The target was dermatopontin from Aplysia californica, with this sequence: MLRLAFLAVCIFGLAKAYYQNDWDRPHHFQCPKGQYVTSVHSIHDNGKEDRRWELKCGGEWVTENCVWSTHANSWDSQLYFLCPNNMVVTGMDSYHNNHKEDRLFKFRCCGIGGIGKFPRNCRMTDWVNYWDGPMNFQLSKGKVITGAYSVHDNHKEDRRWRFQVCEI

The starting design was an 81-residue minibinder: MEMDEEALRQLIFIAEFGDLDEDKPYSTGLYEFSKKEIRKFKRNLEKFFKEKGIKYKKGEQFEWELQQELIKFLLKQYKKE

Here is the predicted structure of the unmutated complex.
């Protein structure tokens, strides 16, 4: 039975974190159908001057009305991204350049279904990581990410992040 | 260039978290704004805060109610032009 086999794999898999990209390699992730991003995890390596990422998903009511952005930032520049039309973040993509020691990011946004359900009372988080430090950002139940702000530091060769978080 | 409500929400987001530089365009990956559009937006933003008697503070998210008033003000400015 497919569900029983899936549960058994999850039990053994809970002992290990699975980053979704290798150092210097592209990252591409989108949530399963109907779900939105509920946590963002990342580690930095000073030797690689890069990050590995793991996004996790949950929740319900994400519609099939989805869009991927183009690159939300230029090399070494600030990143300003906001999902349009009361959409929520359901995916992320990035490409690394060894010369720039930075990534260009894209985001996937999808609508939220259900009568009266829409992002509201939106607040930007504080910085969710220190330079060169890990990110382990977990959303409270019933909250969604709708946007992001990021800055690059050429000396640290890293980015710090803030997320816009809304209630639904 | 048509400035609908969503484009204005994108510009407000940028203005809350960065310095709008009149000498460069901005791209968010969904919207692109020319230098001309940035200059016009900055002028209208300054007009709004002057009329409200409130100082514009960089790097702080606008209160939800103020943001709604700002969107209404901006829509009127851009539709008259």
């Amino acid at each position: 039975m497919l569900r029983l086999a899936f549960l058994a794999v999850c039990i053994f898999g809970l002992a290990k974190a699975y980053y979704q990209n290798d150092w210097d390699r592209p990252h591409h992730f989108q949530c399963p159908k109907g779900q939105y991003v509920t946590s963002v995890h990342s580690i930095h390596d000073n030797g690689k001057e890069d990050r590995r990422w793991e996004l996790k998903c949950g929740g319900e009511w994400v519609t099939e009305n989805c869009v991927w952005s183009t690159h939300a930032n230029s090399w070494d520049s600030q990143l300003y991204f906001l999902c349009p039309n009361n959409m929520v973040v359901t995916g992320m993509d990035s490409y690394h350049n060894n010369h720039k020691e930075d990534r260009l990011f894209k985001f996937r946004c999808c609508g939220i279904g259900g009568i009266g359900k829409f992002p509201r009372n939106c607040r930007m988080t504080d910085w969710v990581n220190y330079w060169d430090g890990p990110m382990n950002f977990q959303l409270s139940k019933g909250k969604v990410i709708t946007g992001a702000y990021s800055v690059h530091d050429n000396h640290k060769e890293d980015r710090r992040w803030r997320f816009q978080v809304c209630e639904i | 260039m048509e400035m609908d409500e969503e484009a204005l929400r994108q510009l407000i987001f940028i203005a809350e978290f960065g310095d709008l530089d009149e000498d460069k365009p901005y791209s968010t990956g969904l919207y692109e704004f020319s230098k001309k559009e940035i200059r016009k937006f900055k002028r209208n933003l300054e007009k709004f805060f002057k009329e409200k008697g409130i100082k514009y503070k960089k790097g702080e998210q606008f209160e939800w109610e103020l943001q709604q008033e700002l969107i209404k003000f901006l829509l009127k400015q851009y539709k008259k032009e």

Every structure and outcome here was predicted by computation, and none was measured.

The first round put valine in place of the binder's Phe13, alanine in place of Thr28 and tryptophan in place of Gln61, and it ranked far worse. Phe13, on the first helix, had rested against target Tyr80, Phe81, Leu82, Met124 and Gln164. In the loops, Gln61 had hydrogen-bonded to target Gln164 and the Met124 backbone, while Thr28 had only grazed the surface. The variant could not be placed reliably, so no single mutation could be blamed.

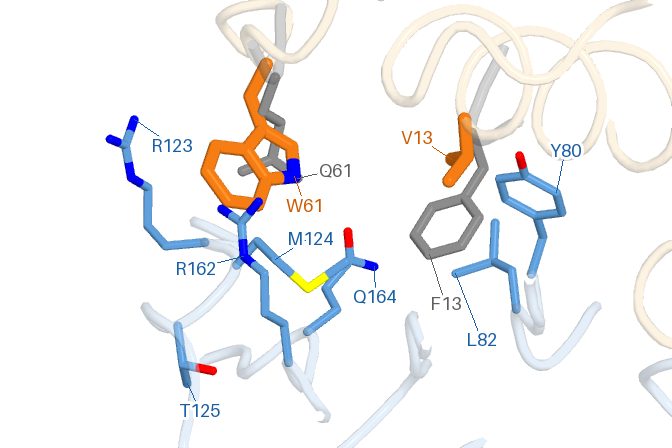
Valine in place of Phe13 and tryptophan in place of Gln61, overlaid on the earlier pose near target Tyr80 and Met124, with old side chains gray, new ones orange and target residues blue. In every panel, a dashed line is a polar contact in that particular model; the text counts only contacts that most of the models share.

Next came arginine in place of Gln10, on the first helix, which ranked worse. Like glutamine, arginine lay against target Leu82 and hydrogen-bonded to its backbone. Binder Glu63 gained a salt bridge to target Arg123, but binder Phe13 and Leu30 both lost target Phe81, perhaps the greater cost.

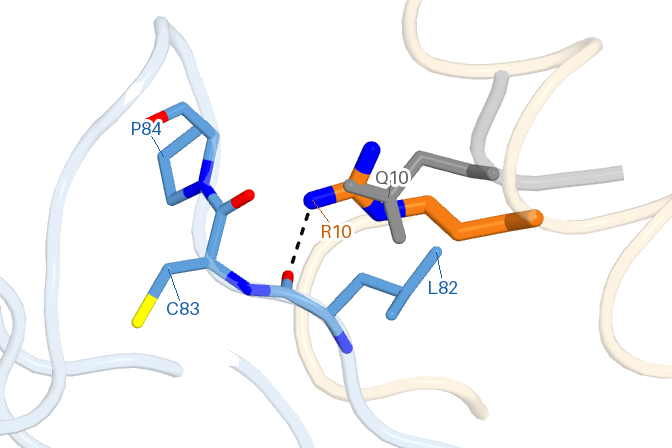
Arginine in place of Gln10, beside target Leu82, Cys83 and Pro84.

With methionine in place of Phe17, further along that helix, the design ranked better. Methionine kept the contacts with target Tyr80, Met124 and Tyr149, though a backbone hydrogen bond to Tyr149 disappeared, and the backbone of binder Gly59 gained one to target Arg162. A flexible hydrophobic chain may have fitted among those tyrosines more easily than a rigid ring. This became the best design so far.

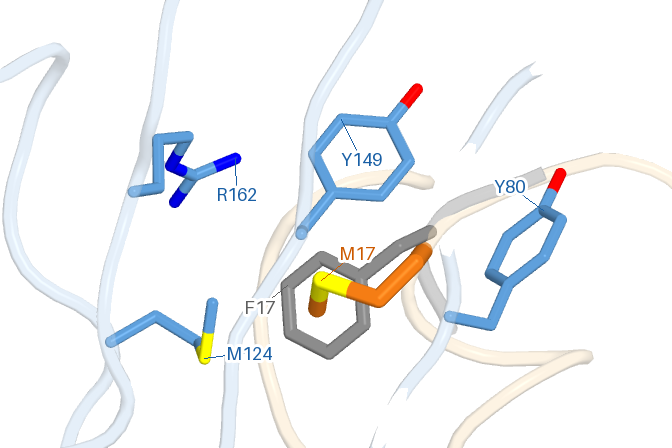
Methionine in place of Phe17, among target Tyr80, Met124, Tyr149 and Arg162.

On that new background, histidine in place of Gln10 ranked far worse. Histidine preserved both the packing and the hydrogen bond at target Leu82. Elsewhere, binder Asp19 gained hydrogen bonds to target Tyr80 and Tyr149, while Phe13 lost target Phe81 and Gly59 lost target Arg162. That exchange did not readily explain so large a drop.

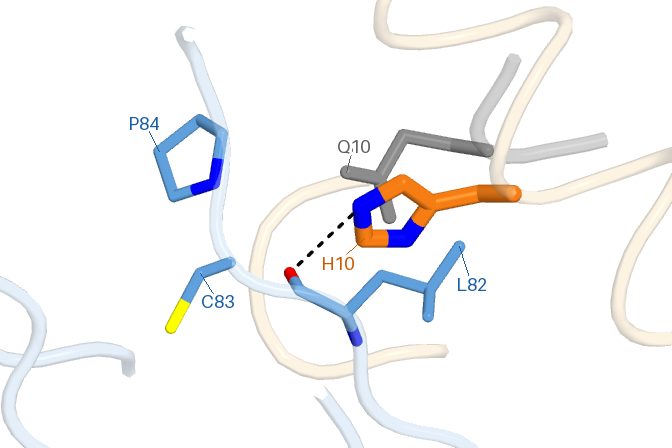
Histidine in place of Gln10, beside target Leu82, Cys83 and Pro84.

Round five combined leucine in place of Phe13, tryptophan in place of Gly18 and threonine in place of Ser27, a set expected to hurt badly. The loop residues Gly18 and Ser27 had only brushed the target, and the variant gave no dependable complex to inspect. Tryptophan may have crowded the turn near target Tyr80, but its effect was not isolated.

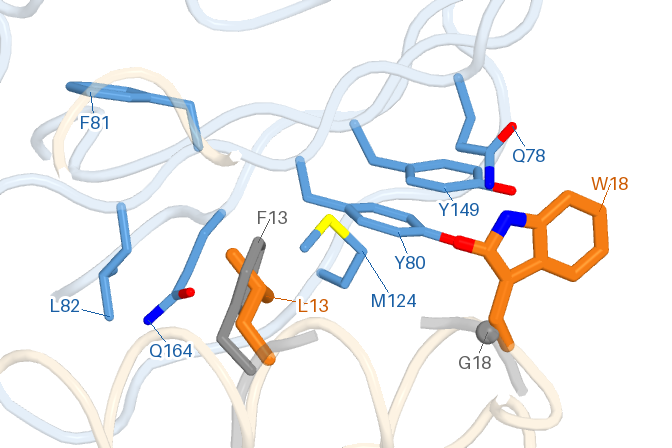
Leucine in place of Phe13 and tryptophan in place of Gly18, near target Tyr80, Leu82 and Tyr149.

Leucine in place of Met17, alanine in place of Gly29 and glutamine in place of Glu63 together ranked far worse. Leucine kept methionine's partners, and Gln63 hardly reached the target. Gly29, in a loop, had paired backbone to backbone with target Thr70. Alanine lost that pairing and leaned on target Ala72 and Phe81, while binder Leu30 came away from Ser69 and Phe81. Even a methyl group may have been enough to displace this loop.

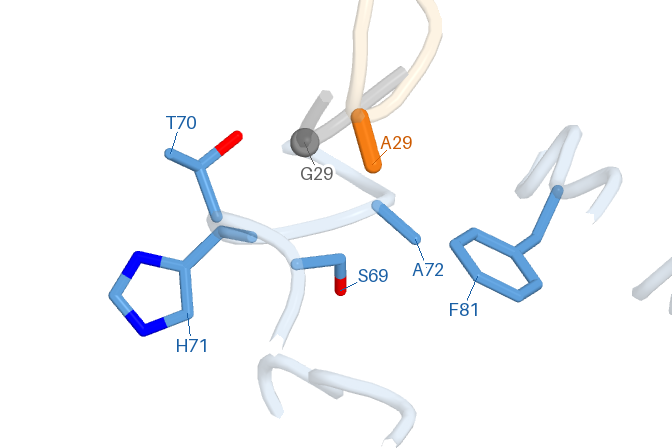
Alanine in place of Gly29, near target Thr70, Ala72 and Phe81.

Glutamate in place of Gly59 left the ranking about the same. This loop position gave up its backbone hydrogen bond to target Arg162, and binder Glu63 formed a salt bridge with target Arg123. Either the two balanced or neither mattered much, and glycine stayed.

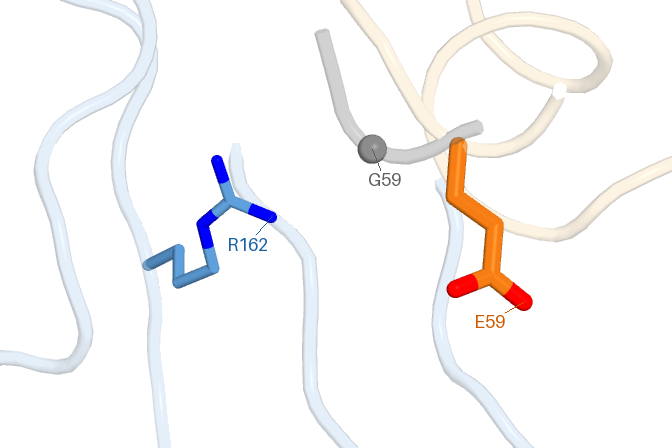
Glutamate in place of Gly59, with target Arg162.

Round eight, methionine in place of Leu30, made little difference. Methionine still covered target Ser69, Phe81 and Pro84, trading Val67 for Cys109, while binder Gln10 stopped packing against target Leu82. The patch seemed to accept either medium-sized hydrophobic side chain, and leucine was retained.

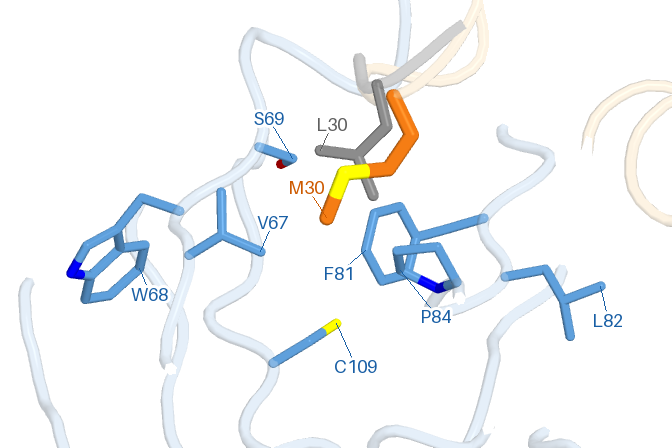
Methionine in place of Leu30, among target Val67, Ser69, Phe81, Pro84 and Cys109.

Then came phenylalanine in place of Thr28, histidine in place of Gly29 and tryptophan in place of Leu30, and the design ranked worse. Phe28 reached target Tyr80, Trp30 kept leucine's partners, and His29 spread across target Thr70, Ala72 and Phe81, with its backbone pairing moved to His71. However, binder Gln10 lost its hold on target Leu82, and Phe13 lost Phe81. The bulkier loop apparently gained its contacts at the helix's expense.

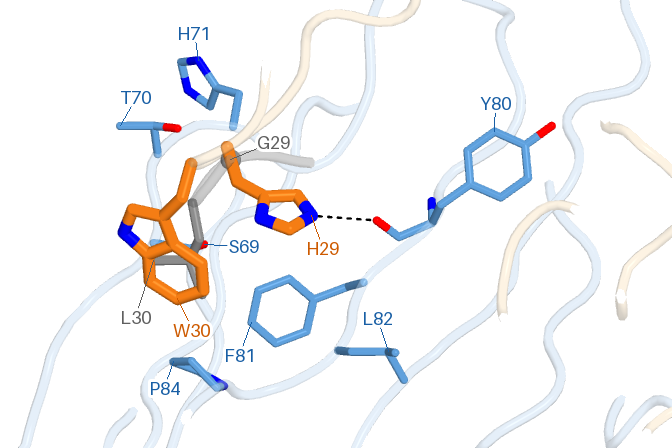
Tryptophan in place of Leu30 and histidine in place of Gly29, near target Thr70, Phe81 and Pro84.

Glutamine in place of Glu6, asparagine in place of Gly29 and phenylalanine in place of Leu30 were jointly expected to hurt a great deal. On the first helix, Gln6 stayed against target Pro84 but lacked glutamate's hydrogen bond to the Asn85 backbone. Asn29 gave up target Thr70 and bonded to the Leu82 backbone, which binder Gln10 released. Phe30 lost target Val67 and Phe81. Again, a side chain at position 29 coincided with a disturbed interface.

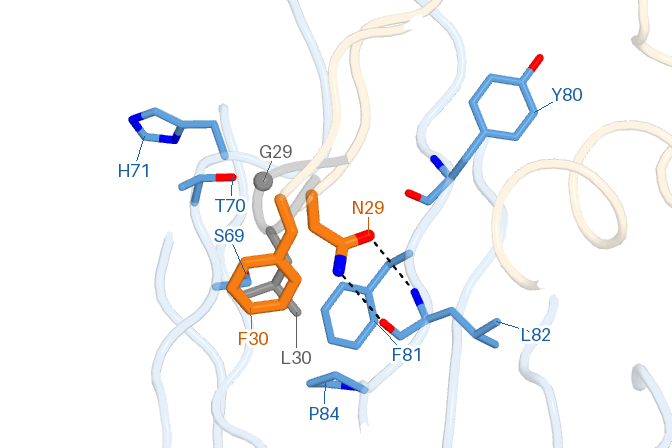
Phenylalanine in place of Leu30 and asparagine in place of Gly29, near target Thr70, Phe81 and Leu82.

Round eleven brought serine in place of Glu6, histidine in place of Gln10 and leucine in place of Phe13, and it ranked better. Ser6 still touched target Pro84. His10 kept the interactions with target Leu82 and added Phe81, which the smaller Leu13 vacated while holding Tyr80, Leu82 and Met124. Binder Met17 shifted from target Tyr80 to Arg162, Asp19 hydrogen-bonded to Tyr80, and the bonds from Gly59 to Arg162 and Gln61 to Gln164 were lost.

Histidine alone had ranked far worse, so its neighbours evidently mattered. Perhaps leucine, one helical turn away, made room for its ring, though no variant isolated that pair. All three mutations joined Met17 in the best design so far.

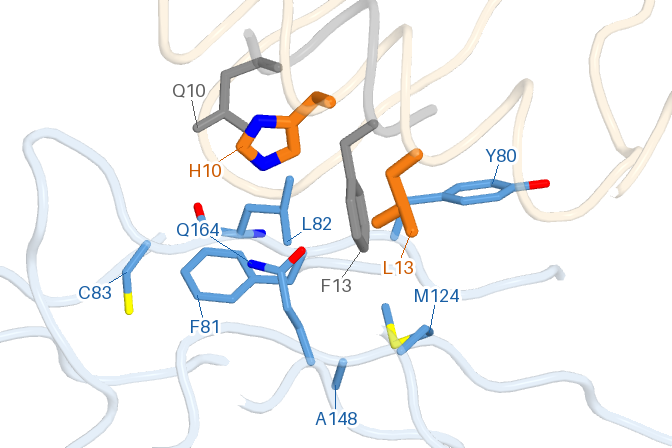
Leucine in place of Phe13 and histidine in place of Gln10, against target Tyr80, Phe81, Leu82 and Met124.

From there, tyrosine in place of Met17, tryptophan in place of Ser27 and tyrosine in place of Gly29 ranked far worse. Met17 had nestled against target Met124, Tyr149 and Arg162, Ser27 had skimmed Ala72, and Gly29 had paired with the backbone of Thr70 and His71. Large rings plausibly overfilled these sites, but the variant's placement was too uncertain to tell.

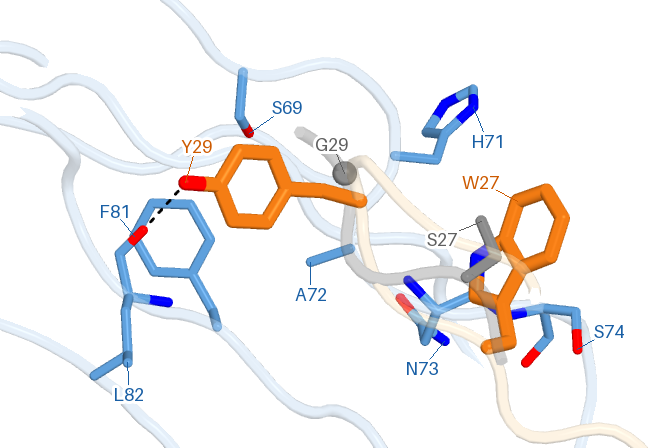
Tyrosine in place of Gly29 and tryptophan in place of Ser27, near target His71, Ala72 and Phe81.

With asparagine in place of His10, tyrosine in place of Asn44 and glutamate in place of Lys47, the ranking scarcely moved. Positions 44 and 47, on the second helix, made no lasting contact before or after. Asn10 only grazed target Leu82, but binder Ser6 gained hydrogen bonding to target Asn85, which may have compensated. These mutations were not carried forward.

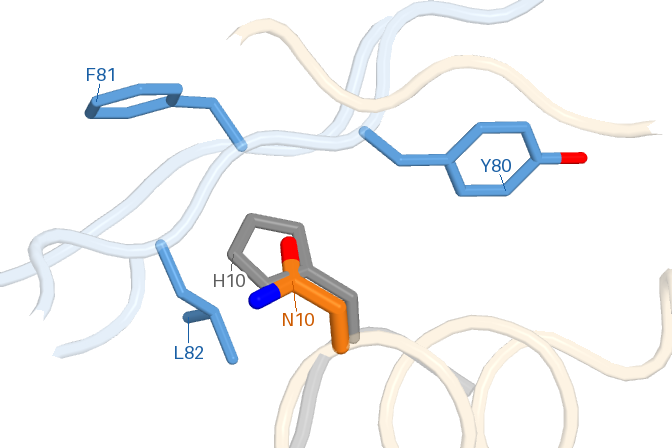
Asparagine in place of His10, beside target Tyr80, Phe81 and Leu82.

Proline in place of Lys24, arginine in place of Gln61 and alanine in place of Phe62, all in loops, were expected to hurt severely. Positions 24 and 62 lost only glancing contacts. Arg61 bonded to target Gln164 but gave up glutamine's packing against Arg123 and its hydrogen bond to the Met124 backbone. Binder His10 also lost its bond to target Leu82, and Leu13 slipped off Met124. A positive charge near target Arg123 may have been unwelcome, or the other mutations may have reshaped the loops.

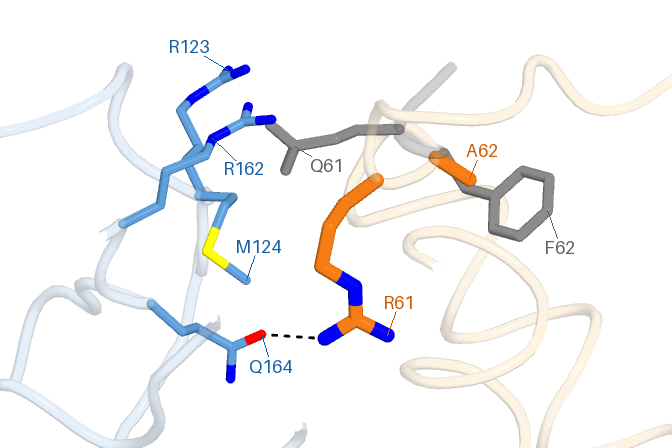
Arginine in place of Gln61 and alanine in place of Phe62, near target Arg123, Met124 and Gln164.

Round fifteen put phenylalanine in place of Leu13, alanine in place of Asp19 and tryptophan in place of Tyr26, and it ranked far worse. Phenylalanine added target Ala148 and Gln164 to leucine's partners, and in the loop Trp26 lay against target Tyr80 as tyrosine had. Ala19 could not make aspartate's hydrogen bonds to target Tyr80 and Tyr149. That loss was one possible cause, and the return of Phe13 beside His10, as in round four, was another.

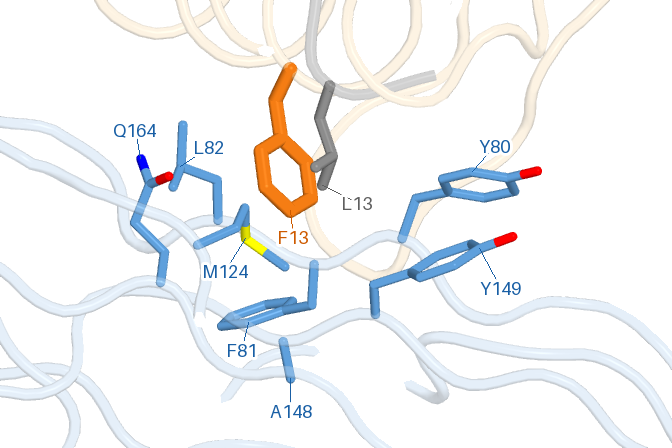
Phenylalanine in place of Leu13, among target Tyr80, Leu82, Met124, Ala148 and Gln164.

The best design overall came from round eleven, carried Ser6, His10, Leu13 and Met17, and ranked far better than the start, with a confidently predicted interface: MEMDESALRHLILIAEMGDLDEDKPYSTGLYEFSKKEIRKFKRNLEKFFKEKGIKYKKGEQFEWELQQELIKFLLKQYKKE

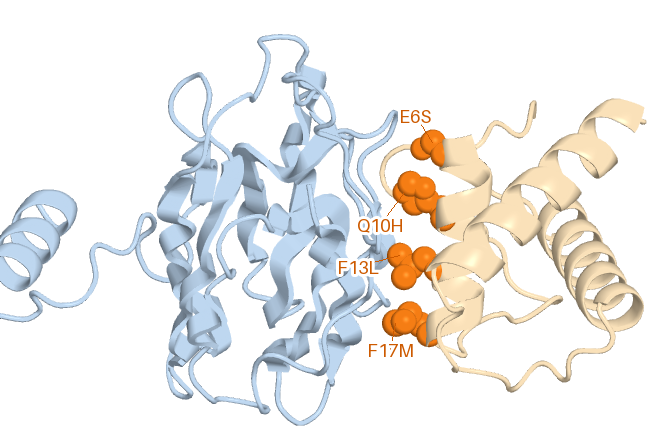
The whole final complex, with the target pale blue, the binder pale orange and the side chains that differ from the start as orange spheres.

So what did this target want from a binder? The predictions favored a helix laying moderately sized hydrophobic side chains, Leu13, Ile14 and Met17, across target Tyr80, Leu82, Met124 and Tyr149. Binder His10 bonded to the Leu82 backbone, but was favored only alongside Ser6 and Leu13. In the following loop, they favored Asp19 hydrogen-bonding to the target's tyrosines, glycine at 29 for close backbone pairing with target Thr70 and His71, and leucine or methionine at 30 over target Phe81 and Pro84. Binder Gln61 bonded to the target's Met124 backbone, and Trp64 covered target Arg120 to Cys122.

The things to avoid were arginine at 10, histidine at 10 with phenylalanine at 13 and, judging only from combined mutations, any side chain at 29, extra aromatic bulk around it, and the loss of Asp19 or Gln61. Added contacts alone did not ensure better predicted binding, which seemed to depend on the helix and loop fitting the target together.